**Note on sequence changes in a minibinder against an Arm DNA-binding domain-containing protein**

The target is an Arm DNA-binding domain-containing protein from Parabacteroides; the sequence shown may be one domain of it.

Target sequence: MKRQTFNVLFFIRKTRTVKSGETPIMLRITIQGQLAEMQLKRTVKPELWSQAKERCTGKDSKSVEVNRYLESIKLRLYEIHRTLEDENKLINPMEIKRRFLGLDEKHKMFFEVFQEHNDKCRELIGKDYAKVTVSRFDTCLKYFKEMLLKQYHLKDIPMKEINNAIIQDYILTLKLRRK

Starting binder, the first reference: MKKVEKEFEKKLRKLLKKYGIDPEQQPFLTQLFKASFEFLIADLKSEEEAEKEMKNMIEILKIVFEALKNQ

Predicted starting complex, target first:
Amino acid sequence: MKRQTFNVLFFIRKTRTVKSGETPIMLRITIQGQLAEMQLKRTVKPELWSQAKERCTGKDSKSVEVNRYLESIKLRLYEIHRTLEDENKLINPMEIKRRFLGLDEKHKMFFEVFQEHNDKCRELIGKDYAKVTVSRFDTCLKYFKEMLLKQYHLKDIPMKEINNAIIQDYILTLKLRRK
Amino acid sequence: MKKVEKEFEKKLRKLLKKYGIDPEQQPFLTQLFKASFEFLIADLKSEEEAEKEMKNMIEILKIVFEALKNQ
């Protein structure tokens, strides 16, 4: 079994001490030599931070709350990583960061959108010609899905990730199916 | 048939722009649906039938993009 390196690091930058003598806690996500960083919504006094333990060493209520926050962040990142593995998707730090920040919510999966709504169109458009058109479009969606599964090992694809190579393979698929 | 295919692409490009589809994705979606439409009408001999399929396909896409916009 090949192990993919997935590392979550919390750290501070002592040169970024602000207003209250505290510094923001930073997050670094590393996978296979690629990285993404972000600033977290908590600060800490540098003298209360243990880089070796990647957490606060203070016993005050602020330090306890910060450590709980960091643990919740780590759990969310591991869940996102596990979800991406289950979906057989390309995993990189920027994708994990985007999902963590909720930015991925803007990008719908292609078949989730088009298959579901095509099925609804079949129910709403009662004319014989429209029903035939929906059925023929279903056939195209089927061929696209089959190509993605065979050539890319994907059951679905984010609309944002559709690129020229995928389109050319789809066009070729349609030509081969035409006979 | 070539005339109907060009009209489909023109209507499709307008539709993608109207519903605010990401400009970077518009070319790929245009090619995807254009290829799908060409496949749909390949066995039709009548320009009238092809035009009817075009109108139906555009209406289907409108329904999809309207639903997507309202999410």
């Amino acid at each position: 079994m090949k192990r993919q390196t997935f590392n979550v690091l919390f750290f501070i930058r002592k040169t970024r001490t602000v207003k209250s003598g505290e510094t923001p806690i930073m997050l670094r996500i590393t996978i296979q030599g690629q990285l993404a960083e972000m600033q977290l919504k908590r600060t800490v006094k540098p003298e209360l931070w243990s880089q070796a333990k990647e957490r606060c060493t203070g016993k005050d209520s602020k330090s306890v709350e910060v450590n709980r926050y960091l643990e919740s962040i780590k759990l969310r990142l591991y869940e996102i990583h596990r979800t991406l593995e289950d979906e057989n998707k390309l995993i990189n730090p920027m994708e994990i960061k985007r999902r963590f920040l909720g930015l991925d919510e803007k990008h719908k999966m292609f078949f989730e959108v088009f298959q579901e709504h095509n099925d609804k169109c079949r129910e709403l458009i009662g004319k014989d010609y429209a029903k035939v058109t929906v059925s023929r479009f279903d056939t195209c969606l089927k061929y696209f899905k089959e190509m993605l599964l065979k050539q890319y090992h994907l059951k679905d694809i984010p609309m944002k990730e559709i690129n020229n190579a995928i389109i050319q393979d789809y066009i070729l698929t349609l030509k081969l199916r035409r006979k | 048939m070539k005339k109907v295919e060009k009209e489909f692409e023109k209507k499709l490009r307008k539709l993608l722009k109207k519903y605010g589809i990401d400009p970077e994705q518009q070319p790929f979606l245009t090619q995807l649906f254009k290829a799908s439409f060409e496949f749909l009408i390949a066995d039709l001999k009548s320009e009238e039938e092809a035009e009817k399929e075009m109108k139906n396909m555009i209406e289907i896409l409108k329904i999809v993009f309207e639903a997507l916009k309202n999410q």

All structures and binding effects in this document are inferred by computation; none has been observed in an experiment.

Trial 1. The mutations are F39Y and M57E, written F39->Y + M57->E. In the reference, binder F39, on helix 2, lies against target C140, Y143, L174 and R178, and its backbone hydrogen-bonds to R178. Binder M57, on helix 3, rests on target F137. Predicted affinity falls sharply, and the reference stays as it was. In the model, Y39 loses Y143 and the backbone hydrogen bond but gains R136 and T139, while E57 hydrogen-bonds to target H117 and still touches F137. Binder F33 also loses target F114 and F137. A likely reason is that E57 sets a negative charge beside an aromatic ring, though the pair does not separate the two effects.

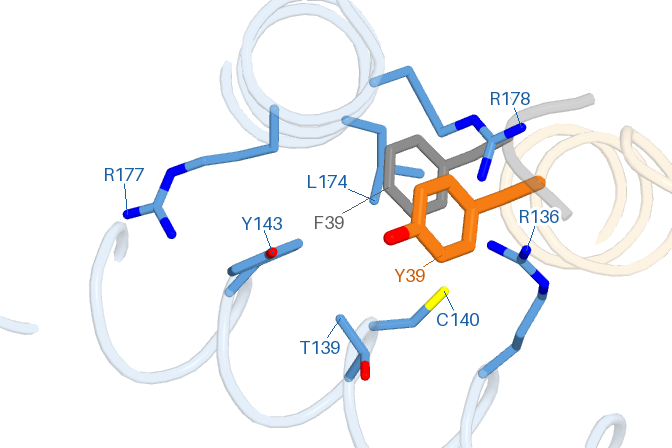
Close-up of F39->Y near target C140, Y143, L174 and R178, with the old side chain gray, the new one orange and the target's residues blue. In every panel, a dashed line is a polar contact in that particular model; the text follows the consensus of the predictions, so the two can differ.

Trial 2. F28->I + Q31->K changes two positions on helix 2. Binder F28 sits against target I162, N163 and N164, and binder Q31 touches target I167. The double mutant comes out ahead in the prediction, by a plain margin, and becomes the new reference. I28 keeps all three of the old neighbors and adds I167, while K31 forms a hydrogen bond to target N164. Elsewhere, binder A35 now meets target Y170. Lysine's charged end probably suits the polar asparagine, but the gain belongs to the pair and cannot be divided between them.

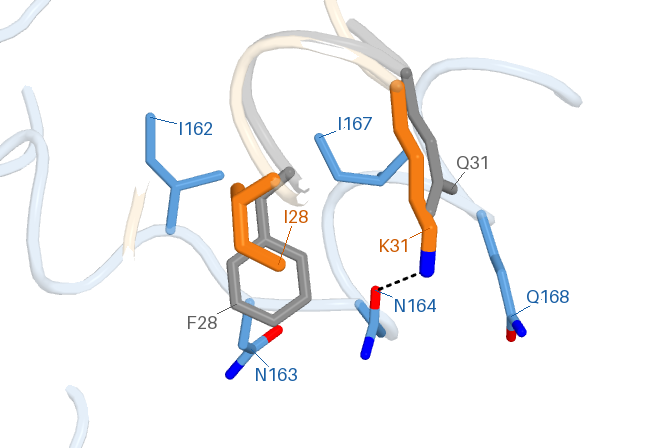
Close-up of F28->I and Q31->K near target I162, N163, N164 and I167.

Trial 3. This trial combines F33->H + E53->D. Binder F33, on helix 2, is surrounded by three target phenylalanines, F110, F114 and F137. Binder E53, on helix 3, hydrogen-bonds to target T133. The mutations are predicted to weaken binding severely, so the reference is kept. The model finds no dependable placement for this variant, which leaves no new contacts to interpret. Histidine is smaller and more polar than phenylalanine, which may suit a cluster of aromatic rings poorly; whether the shorter acid at 53 contributes is not shown here.

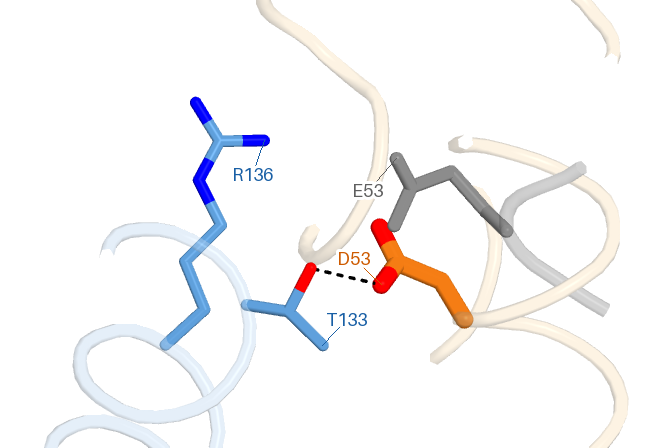
Close-up of E53->D near target T133 and R136.

Trial 4. Here E53->D returns with a different partner, I60->L, both on helix 3. Binder E53 hydrogen-bonds to target T133, and binder I60 lies against target T133, V134 and F137. Predicted affinity is essentially unchanged, and the reference is not replaced. D53 exchanges its hydrogen bond for a salt bridge with target R136, and L60 gives up T133 for C121 while holding V134 and F137. Contacts from binder A35 to Y170 and from K52 to Y129 disappear. Aspartate keeps the negative charge, which can still pair with arginine. Since E53->D is tolerated in this setting, suspicion in trial 3 shifts toward F33->H.

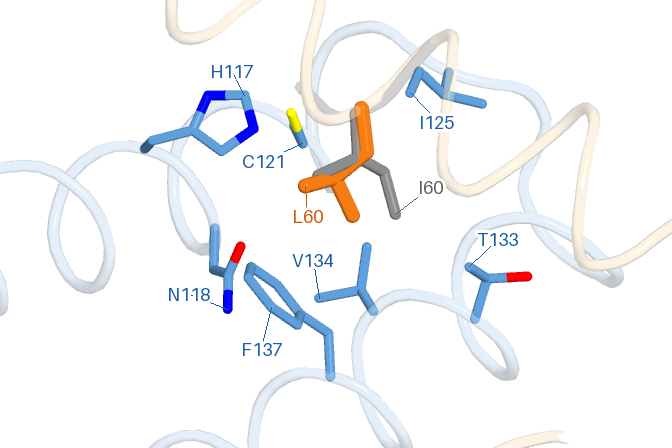
Close-up of I60->L near target C121, T133, V134 and F137.

Trial 5. The pair is A35->R + E53->Q. Binder A35, on helix 2, makes a small contact with target Y170, and binder E53 again supplies its hydrogen bond to target T133. The variant falls far behind in the prediction; the reference carries on unchanged. Once more the model offers no reliable arrangement of the complex, so the fate of either side chain at the interface is unknown. Arginine is much larger than alanine and carries a charge, so crowding at 35 is a reasonable suspicion, but the loss of the acid at 53 could also matter.

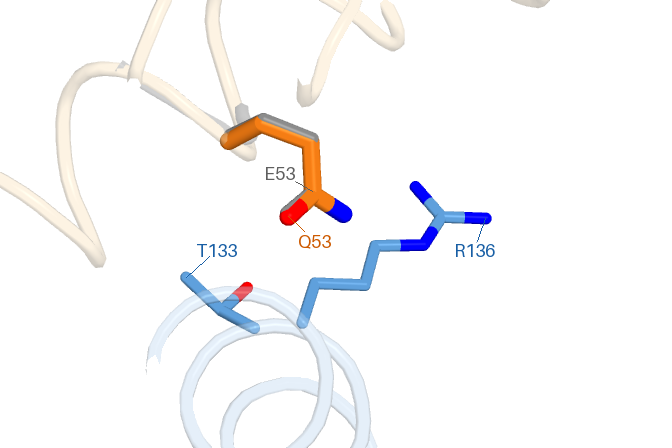
Close-up of E53->Q near target T133 and R136, with the variant laid onto the earlier design's pose.

Trial 6. Both mutations, F39->W + M57->W, introduce tryptophan. Binder F39 touches target C140, Y143 and L174, and binder M57 touches target F137. The prediction shows no real difference, and the reference remains. W39 holds the same three neighbors, and its side chain adds a hydrogen bond to the backbone of L174. W57 keeps F137 and reaches C140. Against this, binder A35 loses Y170 and A42 loses R178. Both positions seem to accept a larger aromatic group, probably because it remains largely nonpolar.

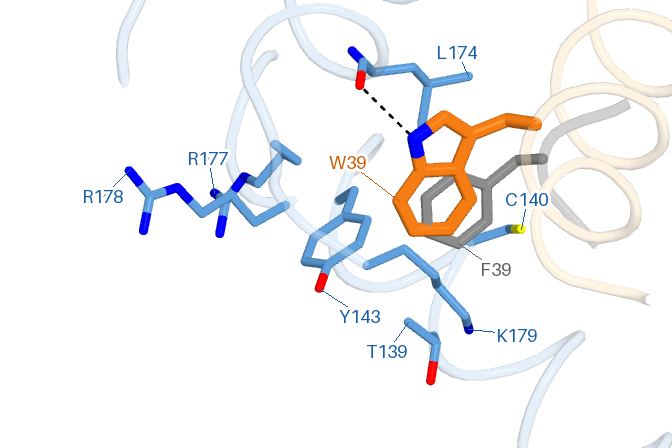
Close-up of F39->W near target C140, Y143 and L174.

Trial 7. L32->M + A35->E alters two neighboring stretches of helix 2. Binder L32 sits among target F110, F144, I167 and Y170; binder A35 touches Y170. Predicted affinity drops plainly, and the mutations are not carried forward. M32 retains all four of leucine's neighbors, whereas E35 moves from Y170 to target I171. Binder K31 also loses its hydrogen bond to N164, though Q25 gains one to the backbone of I162. Placing a charged glutamate against isoleucine is the more obvious liability, but the methionine is not cleared by this test.

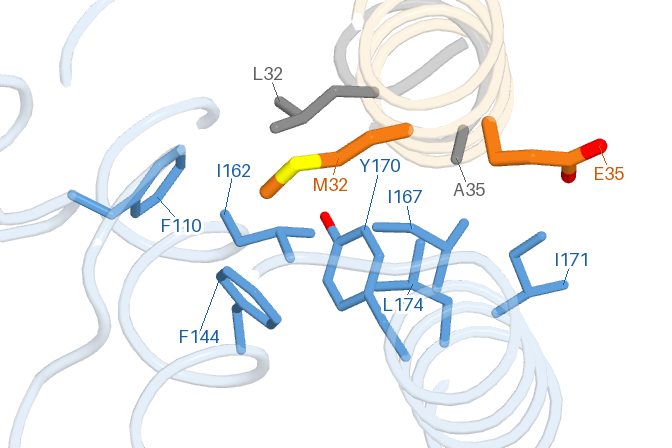
Close-up of L32->M and A35->E near target F110, F144, I167, Y170 and I171.

Trial 8. L29->Y + V64->P affects both helices. Binder L29, on helix 2, has only a marginal contact with target M159, while binder V64, on helix 3, lies against target F114 and H117. Binding is predicted to strengthen plainly, and this design becomes the reference. Y29 now covers target F110, M159 and I162, and its side chain hydrogen-bonds to the backbone of M159. P64 touches the same two residues as valine did. Binder L68 also gains K108 and M159. The larger aromatic surface at 29 is a plausible source of the gain, although the proline came with it and its share is unresolved.

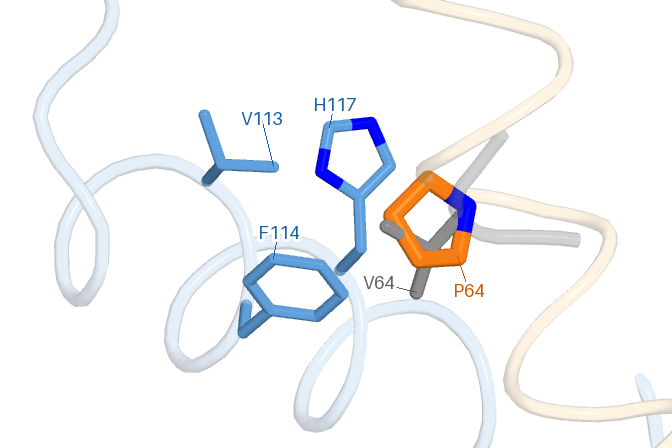
Close-up of V64->P near target V113, F114 and H117.

Trial 9. The next pair is L32->I + E53->L. Binder L32 still occupies its place among target F110, F144, I167 and Y170, and binder E53 still hydrogen-bonds to T133. The variant comes out plainly behind in the prediction, leaving the reference in place. I32 keeps F110 and Y170 and picks up I162, but loses F144 and I167. L53 touches T133 without the hydrogen bond. Binder I28 loses N163 and N164, and Y29 loses F110. Leucine at 53 cannot replace the acid's polar interaction, which may explain part of the decline; the altered fit at 32 may explain the rest.

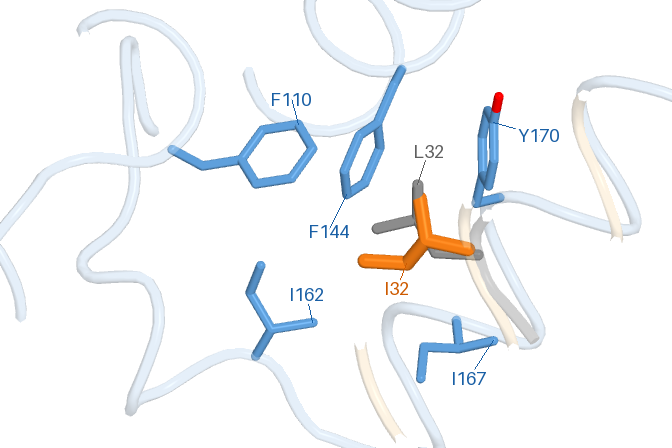
Close-up of L32->I near target F110, F144, I162, I167 and Y170.

Trial 10. E59->L + L68->I tests two helix 3 positions. Binder E59 has no lasting contact with the target, and binder L68 lies against target K108, V113 and M159. Predicted affinity stays level, so the reference does not change. L59 gains a contact with target I125, while I68 keeps V113 and M159 but loses K108. Isoleucine is as nonpolar as leucine and of the same size, which fits the small effect at 68. The added contact at 59 brings no visible benefit.

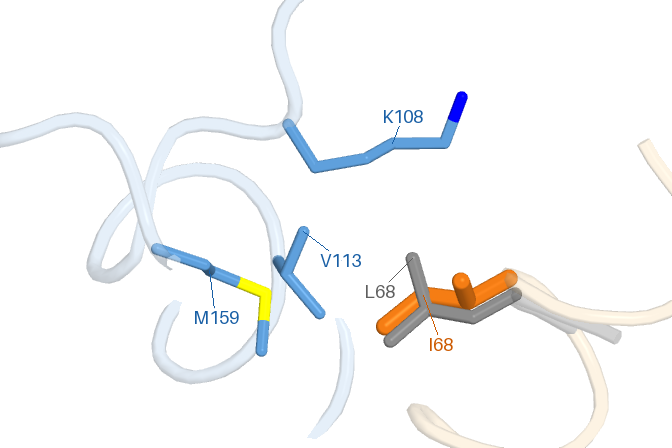
Close-up of L68->I near target K108, V113 and M159.

Trial 11. L68->I appears again, now in Y29->F + L68->I. Binder Y29 touches target F110, M159 and I162 and hydrogen-bonds through its side chain to the backbone of M159; binder L68 is placed as before. The two designs are predicted to bind about equally, and the reference is retained. F29 keeps F110 and M159 but gives up I162 and the hydrogen bond. I68 again loses K108, and binder A67 loses H117. The aromatic ring at 29 therefore appears to matter more than the hydroxyl group.

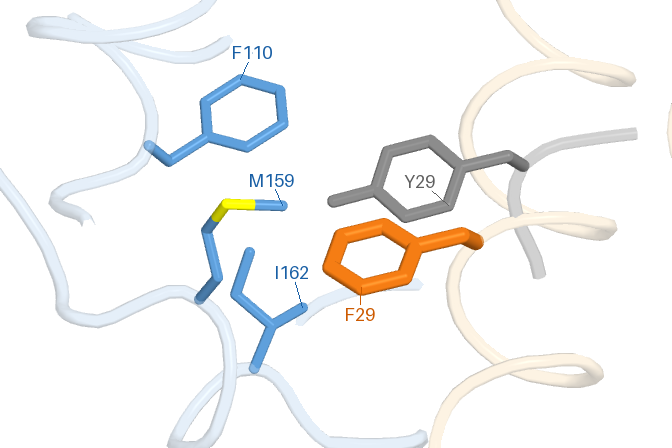
Close-up of Y29->F near target F110, M159 and I162.

Trial 12. S36->T + P64->V pairs a helix 2 mutation with a return to the original valine at 64. Binder S36 touches target C140 and hydrogen-bonds to Y170; binder P64 rests on target F114 and H117. No meaningful shift in affinity is predicted, and the reference holds. T36 keeps both interactions and adds F137, while V64 has the same neighbors as proline. Several nearby contacts rearrange, including the loss of F110 by binder F33. Threonine retains serine's hydroxyl, consistent with the preserved hydrogen bond. Nothing here suggests that proline at 64 is essential.

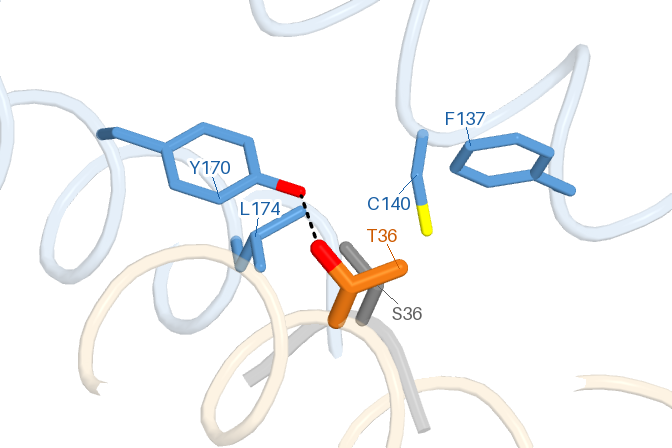
Close-up of S36->T near target F137, C140 and Y170.

Trial 13. Y29->T + L32->F changes two adjacent contact points on helix 2. Binder Y29 covers target F110, M159 and I162, with its hydrogen bond to the M159 backbone, and binder L32 meets F110, F144, I167 and Y170. Predicted affinity falls steeply, and the reference is kept. T29 has no lasting contact with the target, although F32 retains all four of leucine's neighbors. Binder Q25, K31 and F33 each lose a contact as well. Threonine is probably too small to replace the tyrosine, but a cost from the bulkier residue at 32 cannot be excluded.

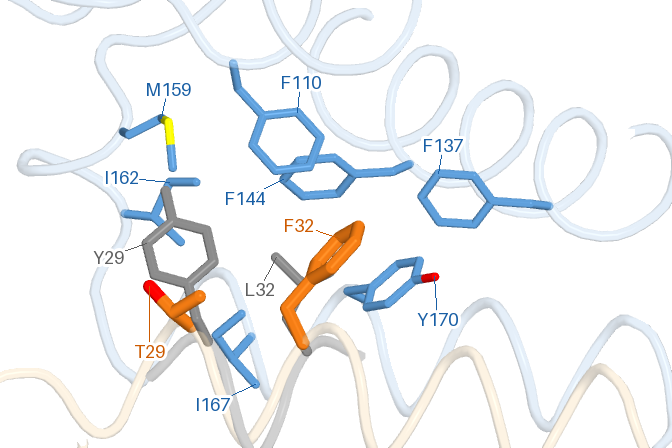
Close-up of Y29->T and L32->F near target F110, F144, M159, I162, I167 and Y170.

Trial 14. F33->L + I60->V trims one nonpolar side chain on each helix. Binder F33 lies against target F110, F114 and F137, and binder I60 against T133 and V134. The outcome is a near tie in the prediction, and the reference is unchanged. L33 keeps only F137, and V60 touches C121 instead of its former neighbors. Binder A35 gains I171 and M57 gains T133. Those small gains do not clearly explain why the lost contacts cost so little, but both replacements at least remain nonpolar.

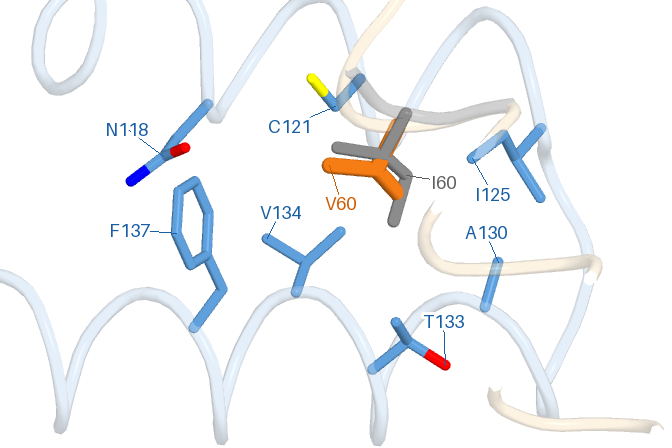
Close-up of I60->V near target C121, T133 and V134.

Trial 15. In Y29->F + L32->K, the phenylalanine at 29 is joined by a lysine at 32. The reference has binder Y29 on target F110, M159 and I162, and binder L32 among F110, F144, I167 and Y170. Binding is predicted to weaken drastically, and the reference stands. The binder adopts a different pose, in which F29 makes only a slight contact with N164, and K32 only slight ones with N164 and Q168. A charged lysine is a poor match for leucine's mostly nonpolar surroundings. Because Y29->F is neutral beside L68->I, lysine is the likelier cause.

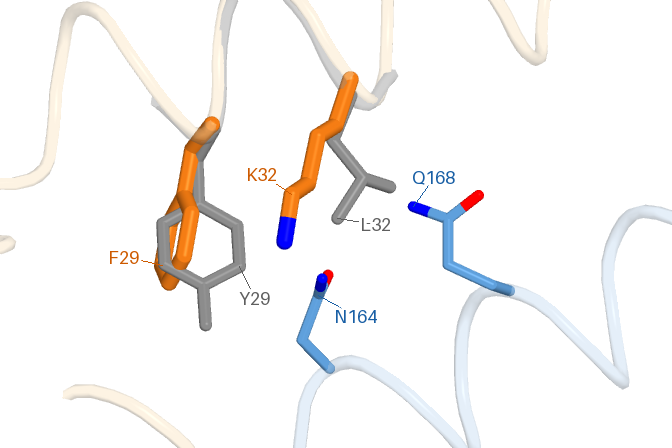
Close-up of Y29->F and L32->K near target N164 and Q168, with the old binder laid onto the new pose.

Trial 16. Y29->F + A42->S keeps the phenylalanine but changes its partner. Binder Y29 has the contacts described above, and binder A42, also on helix 2, touches target R178. Predicted affinity barely moves, if at all, and the reference is not updated. F29 again holds F110 and M159 without I162 or the hydrogen bond, and S42 still touches R178. Contacts from binder K31 to I167, from A67 to H117 and from Q71 to K108 are lost. Serine is only slightly larger than alanine, in keeping with its quiet effect.

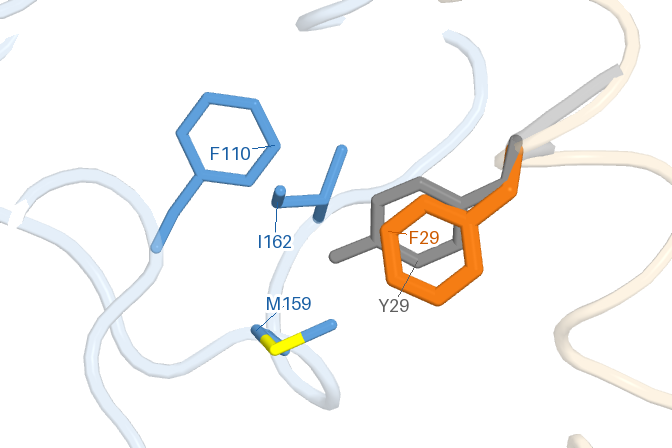
Close-up of Y29->F near target F110, M159 and I162.

Trial 17. The mutations are L40->M + M54->K. Binder L40, on helix 2, lies against target R136; binder M54, on helix 3, has no lasting target contact. The pair is predicted to strengthen binding plainly and becomes the new reference. M40 keeps R136 and adds F137 and C140, while K54 remains without a target contact. Binder E53 gains R136 and A35 gains I171, although Y29 loses F110 and I162. Methionine's flexible, nonpolar chain may account for the wider contact at 40. Any contribution from K54 is not explained by the contacts.

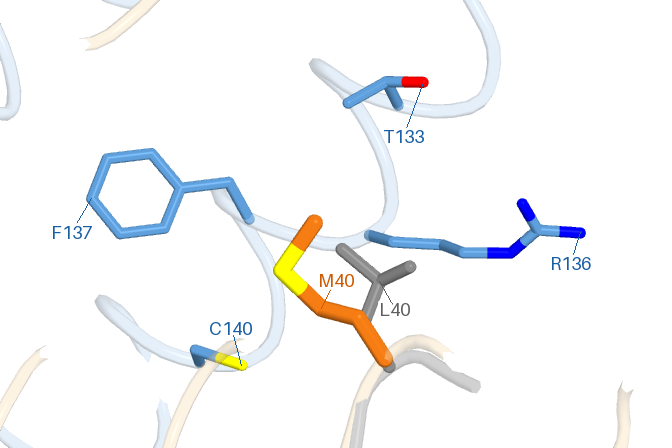
Close-up of L40->M near target R136, F137 and C140.

Trial 18. K6->E + E38->K reverses the charge at two positions. Binder K6, on helix 1, has no lasting contact with the target, and binder E38, on helix 2, has only a faint one with R178. The prediction puts the variant level with the reference, which is left unaltered. Neither E6 nor K38 forms a lasting contact. Lysine and arginine carry like charges, so losing the faint R178 contact is unsurprising, and that contact seems to have contributed little.

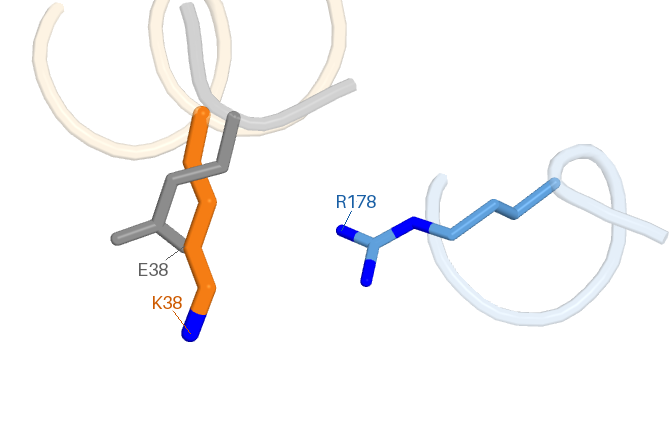
Close-up of E38->K near target R178.

The best design overall is the reference set in trial 17. It differs from the starting binder by F28->I, L29->Y, Q31->K, L40->M, M54->K and V64->P, and its predicted affinity is far higher than that of the start.

Final binder: MKKVEKEFEKKLRKLLKKYGIDPEQQPIYTKLFKASFEFMIADLKSEEEAEKEKKNMIEILKIPFEALKNQ

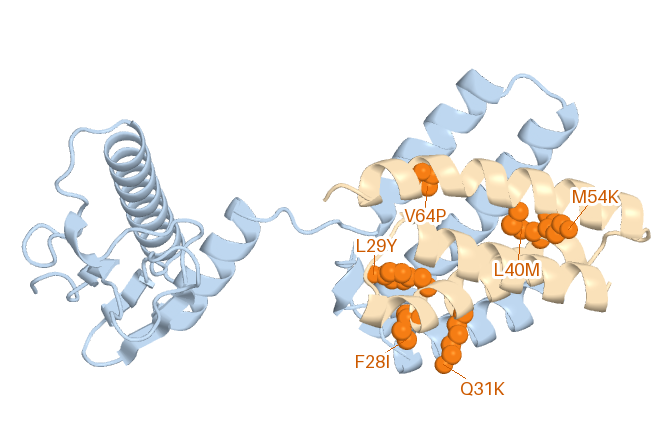
The whole final complex, with the target pale blue, the binder pale orange and the side chains that differ from the start shown as orange spheres.

Taken together, the predictions favor a binder that lays a largely nonpolar face of helix 2 and helix 3 on this target, with polar groups at a few matching points. Position 32 is the most demanding. Leucine sits among target F110, F144, I162, I167 and Y170, and every pair that replaced it lost ground; the case against lysine is strongest, while isoleucine, methionine and phenylalanine were never tested alone. Position 29 favors an aromatic side chain, with tyrosine and phenylalanine nearly equivalent and threonine suspect. Position 33 accepts phenylalanine or leucine near F137, but histidine is best avoided.

Positions 39 and 57 favor nonpolar side chains, including tryptophan. Tyrosine at 39 and glutamate at 57 failed together, so neither is judged separately. Methionine at 40, isoleucine at 28 and lysine at 31 are favored choices, though each arrived with a partner. At 35, a small residue is the cautious option, since arginine and glutamate appeared only in losing pairs.

On helix 3, an acid at 53 suits target T133 and R136. Aspartate is tolerated there, while glutamine and leucine remain doubtful. Position 60 accepts isoleucine, leucine or valine, 64 accepts valine or proline, and 68 accepts leucine or isoleucine. Serine or threonine at 36 preserves the hydrogen bond to Y170. The clearest thing to avoid is placing a charged or strongly polar group within the nonpolar contacts at 32 and 33; changes at the edge, such as those at 6, 38 and 59, appear to matter little.